# Designing a nanobody against a DUF6922 protein

Our target is a DUF6922 domain-containing protein from Bacteroidota, possibly just one domain of it.

Here is the target sequence: MFWDQRYNEMDWVSGYRSIIARVIERGNADDWQEMLRFYGQSKIINALLHEIKYLPDFAIEDACNYFNLRKEDLLCYTRKQSRREHWI

And here is the starting nanobody, numbered sequentially along its chain: QVQLQESGGGLVQAGGSLRLSCAASGSTFLISHMGWYRQAPGKEREQVAGIFPDGRTNYADSVKGRFTISRDNDTVYLQMNSLKPEDTAVYYCAAKSFIPGGGGRTYDYWGQGTQVTVSS

In silico complex, binder last:
Amino acid sequence: MFWDQRYNEMDWVSGYRSIIARVIERGNADDWQEMLRFYGQSKIINALLHEIKYLPDFAIEDACNYFNLRKEDLLCYTRKQSRREHWI
Amino acid sequence: QVQLQESGGGLVQAGGSLRLSCAASGSTFLISHMGWYRQAPGKEREQVAGIFPDGRTNYADSVKGRFTISRDNDTVYLQMNSLKPEDTAVYYCAAKSFIPGGGGRTYDYWGQGTQVTVSS
Repeated sequence: MFWDQRYNEMDWVSGYRSIIARVIERGNADDWQEMLRFYGQSKIINALLHEIKYLPDFAIEDACNYFNLRKEDLLCYTRKQSRREHWI
Repeated sequence: QVQLQESGGGLVQAGGSLRLSCAASGSTFLISHMGWYRQAPGKEREQVAGIFPDGRTNYADSVKGRFTISRDNDTVYLQMNSLKPEDTAVYYCAAKSFIPGGGGRTYDYWGQGTQVTVSS
């Protein structure tokens, strides 16, 4: 089940980081297909590498598997490793 | 659930060309990675070429410069040029799919294979 809080088309354009993260975390296959159609793979991959600051571990694995990315290259993964080092 | 349909195999003389195609169809799963593998009699199956959703490709060293993989949505192609007798094998289309939320789990799907025979 996809949890969707769309307000209008401008939210989809300006809020793309949040929408992409939510689809990867909570979306089903249809939600993924719509995300891919609307944003395109290049924009999604760029957001994963450089802009999305948090994903849970399973969603990182899903995104890396689908897009053939290394998790070490994702901003959200790098932020988790730096945070863990600061905790100790 | 995902069905792979291969075509384009056959008999060709050394130095010739063939183009394989493979169309993926079926269920609600996403197709992420597609590729071609081959197996000659008495040998292990080996990857020939792969292509990812972003268009990145990889090739076995034995085919670099001669083979080209390409993808149009859920159809993958293998253009085989400058064919050699050692390219003789059954060529298998392969696809990976996953269910979102699976934590990196994938399911592998294989075609039934198409024979490529390169005569000297």

Every structure and binding outcome that follows is computed rather than measured.

## 1. Ser32→Arg and Gly102→Asp

We begin with two changes to the binder, Ser32→Arg in CDR1 and Gly102→Asp in CDR3. What they produce is essentially unaltered predicted binding. Neither the starting design nor this mutant can be placed reliably on the target, so we have no contacts to interpret. The starting design remains the parent, our word for the best design so far.

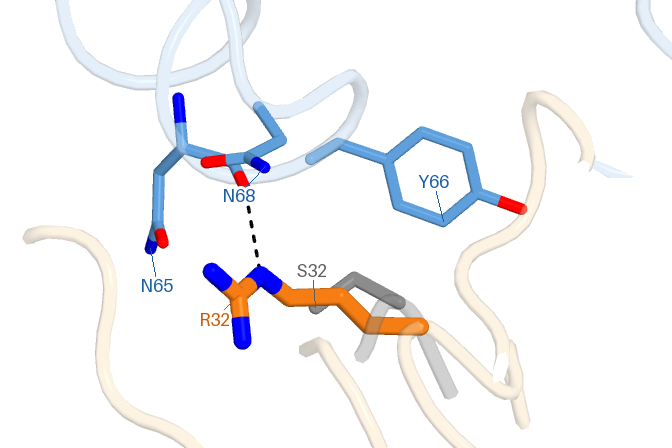
Ser32→Arg near target Asn65, Tyr66 and Asn68, with the old side chain gray, the new one orange and the target's residues blue. The close-ups each come from a single predicted structure, whose polar contacts are dashed; a bond that most other predictions lack is treated as absent in the text.

## 2. Phe52→Tyr and Pro53→Val

With Phe52→Tyr and Pro53→Val in place in CDR2, the target is predicted to be engaged better than by the parent. We now have a pose to look at. Binder Tyr52 rests against target Asn68. Binder Val53 nestles among target Gln41, Tyr66 and Phe67, and its backbone hydrogen-bonds to Gln41.

Valine's branched, nonpolar side chain suits those aromatic neighbors, and giving up proline frees a backbone NH. Either could help, but the changes arrive together, so we cannot divide the credit. Both are carried forward.

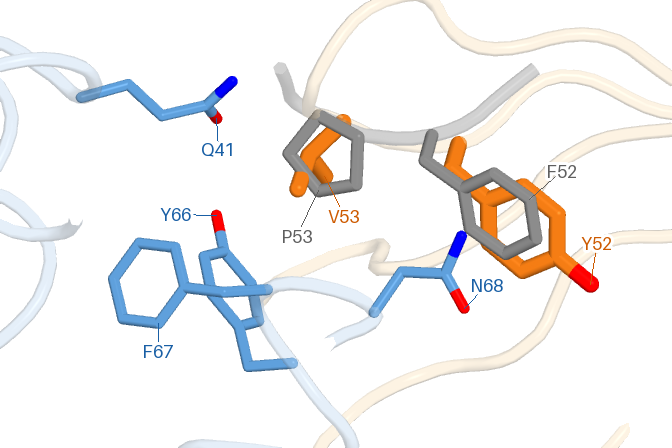
Pro53→Val and Phe52→Tyr, with target Gln41, Tyr66, Phe67 and Asn68.

## 3. Tyr52→His and Gly103→Leu

Next come Tyr52→His in CDR2 and Gly103→Leu in CDR3, and we flag a large predicted loss of affinity. In the parent, Tyr52 lies against target Asn68, and the backbone of Gly103 hydrogen-bonds to target Asp62. The mutant has no dependable pose. Histidine offers a smaller, more polar ring, while leucine adds bulk and restricts the backbone. Either might be responsible, and we keep the parent.

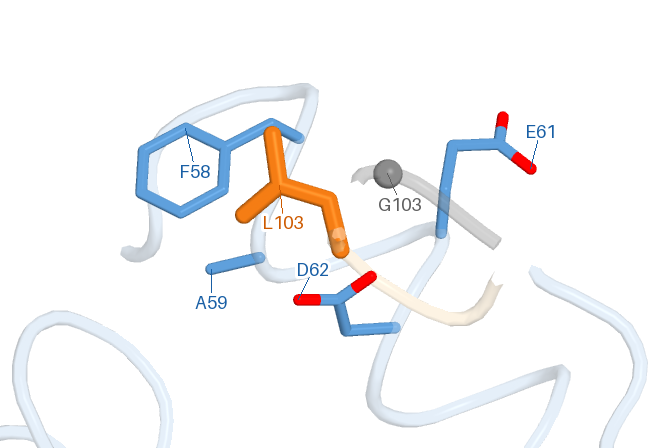
Gly103→Leu, with the mutant laid onto the parent's pose beside target Phe58, Ala59, Glu61 and Asp62.

## 4. Asp54→Asn

The Asp54→Asn change in CDR2 boosts predicted affinity for the target. The aspartate only grazed target Gln41, Ile45, Phe67 and Asn68. The asparagine settles against Asn68 and hydrogen-bonds to both its side chain and its backbone, while binder Arg56 gives up its own bond to that backbone.

Notice that the size of the side chain hardly changes. A carboxylate can only accept hydrogen bonds, whereas an amide can donate as well, which probably makes it the better partner here. This mutant becomes the parent.

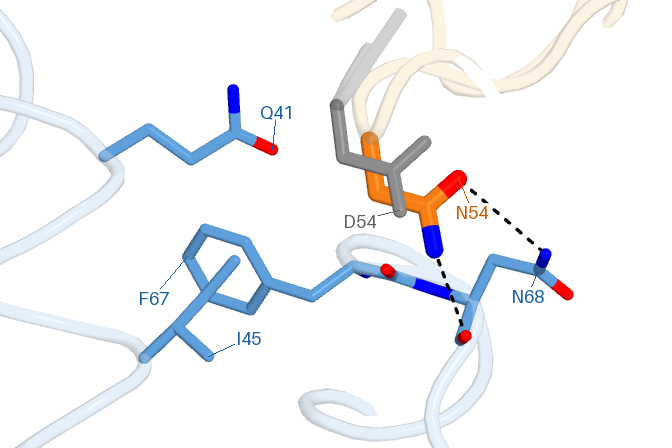
Asp54→Asn, with target Gln41, Ile45, Phe67 and Asn68.

## 5. Leu30→Asn and Gly104→Phe

We set a mutant carrying Leu30→Asn in CDR1 and Gly104→Phe in CDR3 against the parent, and its computed binding is far inferior. Leu30 had been lying against target Trp32, Gln33 and Tyr66, and the backbone of Gly104 had been hydrogen-bonding to target Asp62 and Asn65. Now the placement is uncertain altogether.

A polar amide is plausibly a poor substitute for leucine beside aromatic rings, and phenylalanine may crowd a loop that approaches through its backbone. We keep neither change.

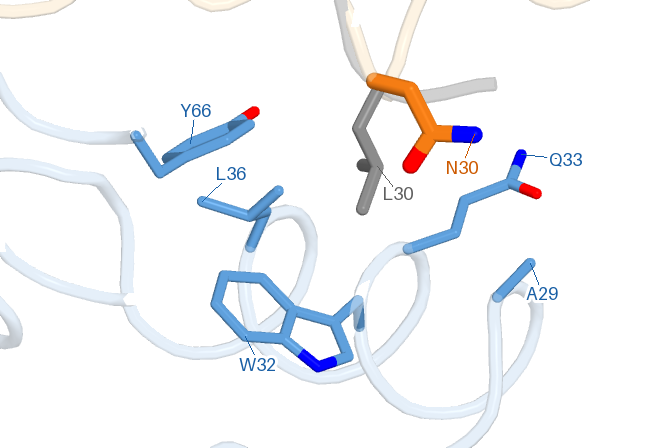
Leu30→Asn, with target Ala29, Trp32, Gln33, Leu36 and Tyr66.

## 6. Ile99→Met and Gly102→Asp

In terms of binding the target, Ile99→Met and Gly102→Asp, both in CDR3, are expected to make the binder far inferior to the parent. Both original residues merely brush target Asp62, yet the mutant cannot be placed with any certainty.

Such light contacts do not explain the loss. The new aspartate might repel Asp62, or the loop might change shape. We did see Gly102→Asp in the first mutant, but there was no pose to lose then. The parent stays.

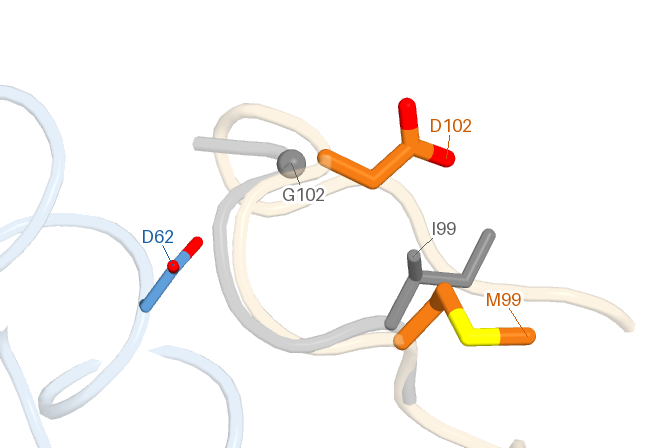
Gly102→Asp and Ile99→Met, with target Asp62.

## 7. Tyr52→Phe

What Tyr52→Phe produces, on its own in CDR2, is roughly unaltered predicted binding. Phenylalanine rests on target Asn68 as tyrosine did, and elsewhere binder Thr28 picks up a contact with target Gln33. We can infer that the hydroxyl contributes little as long as the ring is there. With no clear gain, we stay with tyrosine.

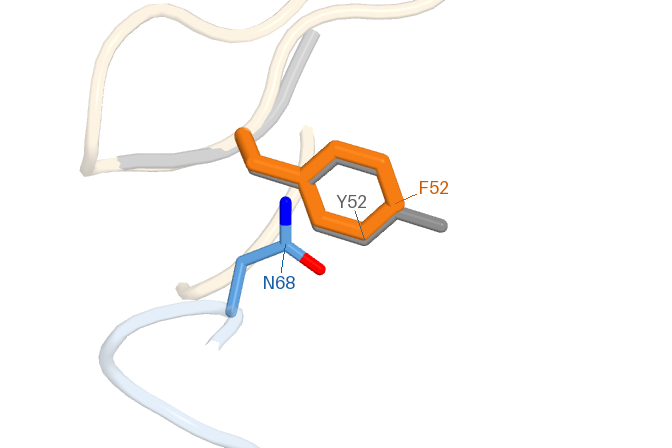
Tyr52→Phe beside target Asn68.

## 8. Phe29→Leu and Gly101→Lys

With Phe29→Leu in CDR1 and Gly101→Lys in CDR3, the target is modelled as being engaged better than by the parent. Binder position 29 loses its backbone hydrogen bond to target Gln33 and now only skims it. Lys101 keeps the backbone bond that glycine made to target Asp62, and it also lies along target Phe58 and hydrogen-bonds to the backbone of target Arg26.

Lysine suits this spot, with a hydrocarbon stem for the ring and an amino tip for a carbonyl. Meanwhile, binder Asn54 gains contact with target Phe67, and binder Gly103 and Gly104 lose their backbone bonds to the target. Lysine's reach is a tempting explanation, but it is not tested alone. Both changes go forward.

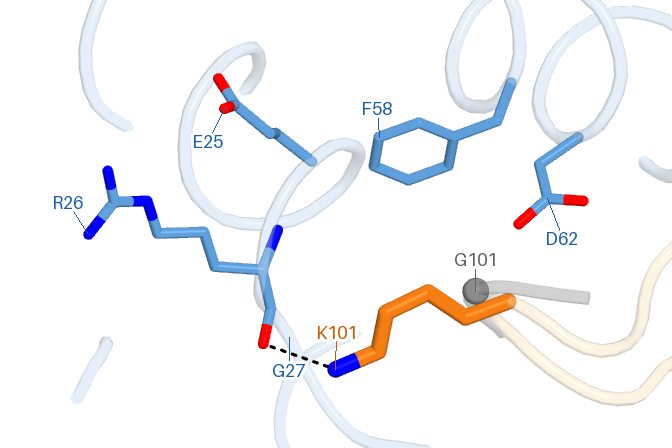
Gly101→Lys, with target Glu25, Arg26, Gly27, Phe58 and Asp62.

## 9. Ser32→Glu and Phe98→Arg

For Ser32→Glu in CDR1 and Phe98→Arg in CDR3, we flag a steep predicted drop in affinity. In the parent, Ser32 sits against target Tyr66, and Phe98 contacts target Trp32, Asp62 and Tyr66. The mutant finds no convincing pose.

You might expect arginine to welcome Asp62 as a neighbor. But both changes put charges against a largely aromatic patch, where shedding water is probably costly. We cannot say which matters more, and we drop both.

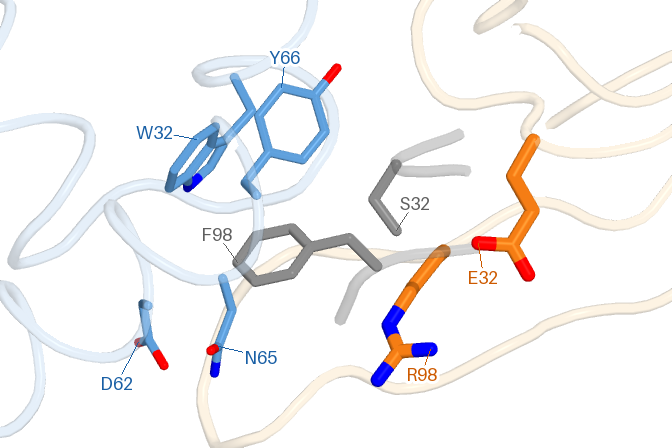
Phe98→Arg and Ser32→Glu, with target Trp32, Asp62, Asn65 and Tyr66.

## 10. Tyr52→Thr

The Tyr52→Thr change in CDR2 severely compromises predicted affinity. Threonine still touches target Asn68, and the differences show up in CDR1. Binder Thr28 loses its contact with target Ala29 and its hydrogen bond to target Asp30, and binder Leu30 leaves target Trp32. Binder Leu29 gains contact with target Gln33 and a backbone bond to target Tyr66, apparently without making up the deficit.

Since phenylalanine was tolerated here, a large ring may help seat the whole binder. Tyrosine stays.

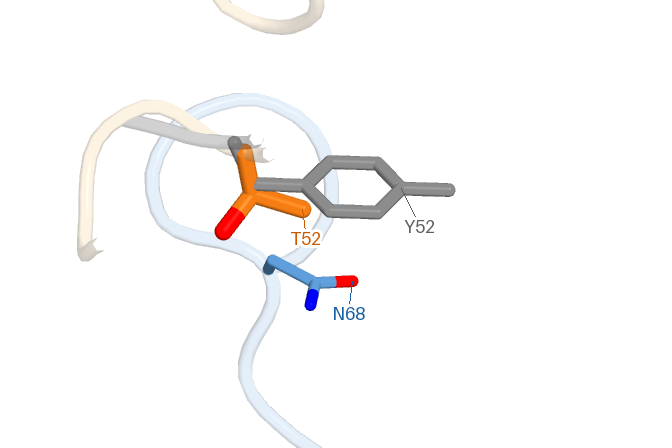
Tyr52→Thr beside target Asn68.

## 11. Ser97→Leu

We set the Ser97→Leu mutant, changed near the start of CDR3, against the parent, and its computed binding is superior. Neither serine nor leucine makes any lasting contact with the target, so contacts do not explain this result. Perhaps leucine steadies the loop that presents the neighboring Phe98, though that is conjecture. This is our new parent.

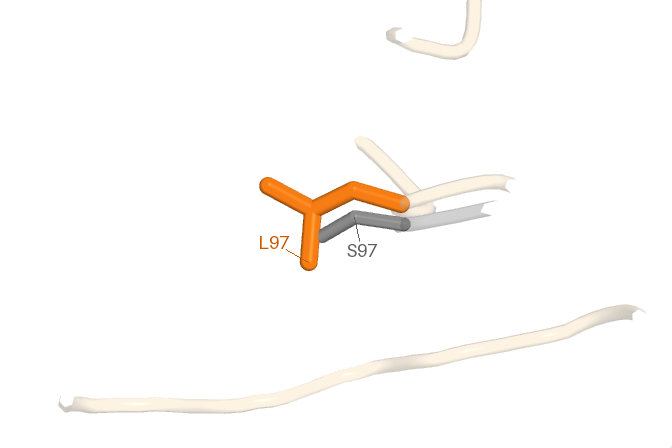
Ser97→Leu, with no target residue close enough to be drawn.

## 12. Leu30→Phe and Tyr52→Phe

In terms of predicted binding, Leu30→Phe in CDR1 and Tyr52→Phe in CDR2 make the binder far inferior to the parent. Leu30 had fitted against target Ala29, Trp32 and Tyr66, with Tyr52 on target Asn68, and the mutant has no reliable placement.

Because Tyr52→Phe was harmless in an earlier parent, suspicion falls on position 30. A rigid ring may not fit where leucine does, so being hydrophobic is probably not enough. We retain the parent.

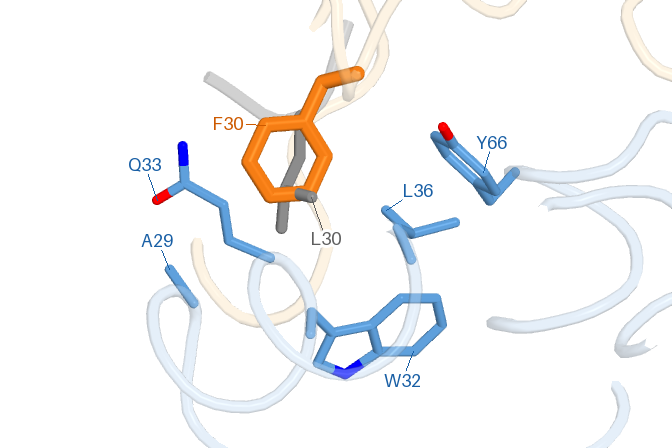
Leu30→Phe, with target Ala29, Trp32, Gln33, Leu36 and Tyr66.

## 13. Gly103→Asp and Gly104→Met

What Gly103→Asp and Gly104→Met produce in CDR3 is weaker predicted binding. By now Gly103 has no persistent contact with the target, and Gly104 only grazes target Asp62 and Asn65. Neither replacement makes a steady contact.

So little changes at the interface that we have to guess at the cause. Glycine permits backbone angles that other residues resist, and this loop may need them. Both glycines stay.

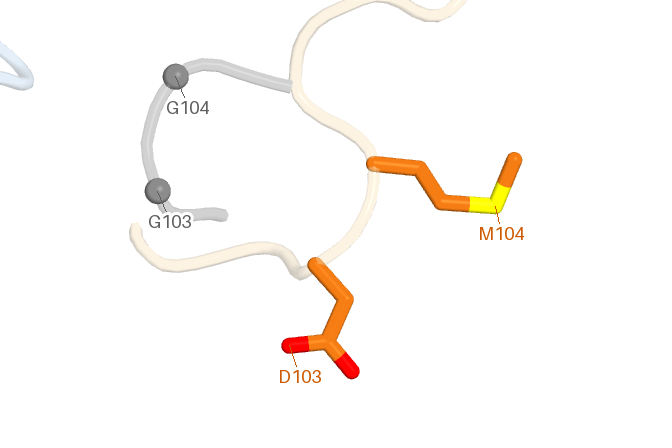
Gly104→Met and Gly103→Asp, with the parent laid onto the new pose and no target residue close enough to be drawn.

## 14. Thr28→Trp and Phe98→Trp

With Thr28→Trp in CDR1 and Phe98→Trp in CDR3, the target is predicted to be engaged worse than by the parent. Thr28 had touched target Ala29 and Asp30, hydrogen-bonding to the latter, whereas tryptophan keeps only Ala29. Trp98 preserves the contacts with target Trp32, Asp62 and Tyr66 and adds a hydrogen bond to target Asn65.

So a new bond does not guarantee a gain. Losing threonine's hydroxyl may outweigh it, or the larger ring at 98 may carry its own cost. Neither change is kept.

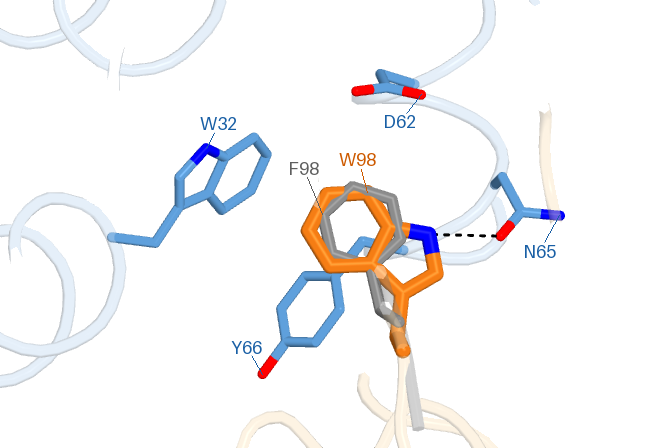
Phe98→Trp, with target Trp32, Asp62, Asn65 and Tyr66.

## 15. Ser32→Leu and Tyr52→Arg

For Ser32→Leu in CDR1 and Tyr52→Arg in CDR2, we flag a major predicted loss of affinity. The parent holds Ser32 against target Tyr66 and Tyr52 against target Asn68, but the mutant's position is unresolved. Leucine may be too large for serine's place, and arginine trades the aromatic ring for a flexible, charged chain. Either could account for the result, and the parent stands.

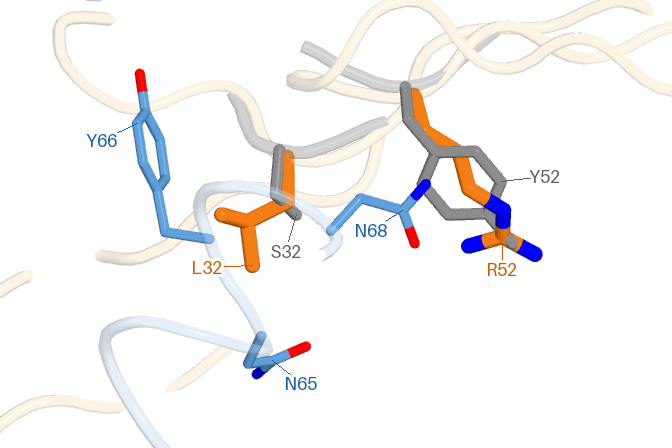
Ser32→Leu and Tyr52→Arg, with the mutant laid onto the parent's pose beside target Asn65, Tyr66 and Asn68.

## 16. Tyr52→Phe

We return to Tyr52→Phe in CDR2, and it leaves predicted affinity about the same. Either ring rests on target Asn68. This is the same parent we used for mutant 12, which strengthens the case that Phe30 causes the loss there. It also hints that Val53 is the more useful change in mutant 2. We keep tyrosine.

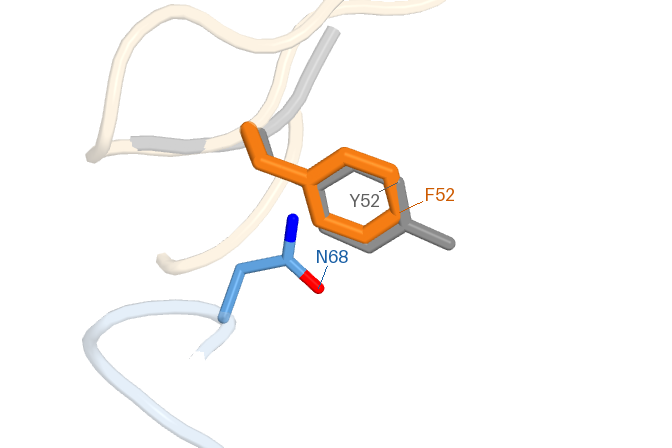
Tyr52→Phe in the current parent, beside target Asn68.

## What this target wants from a binder

Our best design is mutant 11, which carries Phe29→Leu, Phe52→Tyr, Pro53→Val, Asp54→Asn, Ser97→Leu and Gly101→Lys. It is predicted to bind far better than the starting design, with a confidently modelled interface.

Here is its sequence: QVQLQESGGGLVQAGGSLRLSCAASGSTLLISHMGWYRQAPGKEREQVAGIYVNGRTNYADSVKGRFTISRDNDTVYLQMNSLKPEDTAVYYCAAKLFIPKGGGRTYDYWGQGTQVTVSS

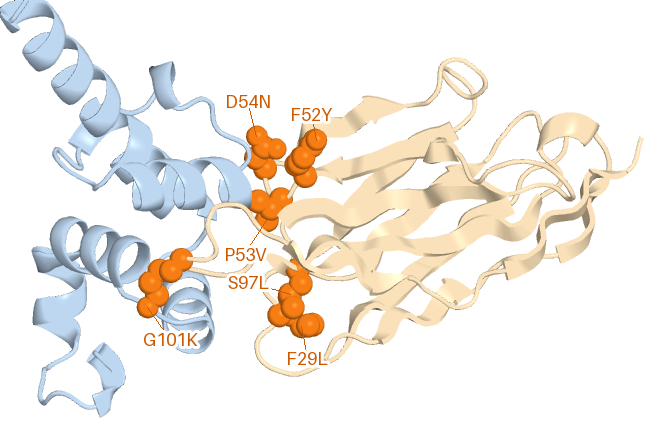
The whole final complex, with the target pale blue, the binder pale orange and the side chains that differ from the start as orange spheres.

The predictions favor covering target Trp32 and Tyr66 with well-fitted nonpolar side chains. Binder Leu30 and Phe98 touch both, Pro100 meets Trp32 along with target Asn28 and Ala29, and the small Ser32 sits against Tyr66.

In CDR2, they favor tyrosine or phenylalanine at 52 and a neutral amide at 54, both against target Asn68. Between them, Val53 contacts target Tyr66 and Phe67 and bonds through its backbone to target Gln41. Further polar anchors come from binder Thr28, which hydrogen-bonds to target Asp30, and binder Lys101, which bonds to the backbone of target Arg26 and, through its own backbone, to target Asp62. Leucine is favored over serine at 97 despite making no steady contact.

As for what to avoid, the predictions argue most directly against threonine at binder position 52, aspartate at 54 and phenylalanine at 30. More tentatively, since those changes come in pairs, they disfavor a polar residue at 30, bulk at 28 or 32, charge at 32 or 98, and replacing the glycines at 102 to 104.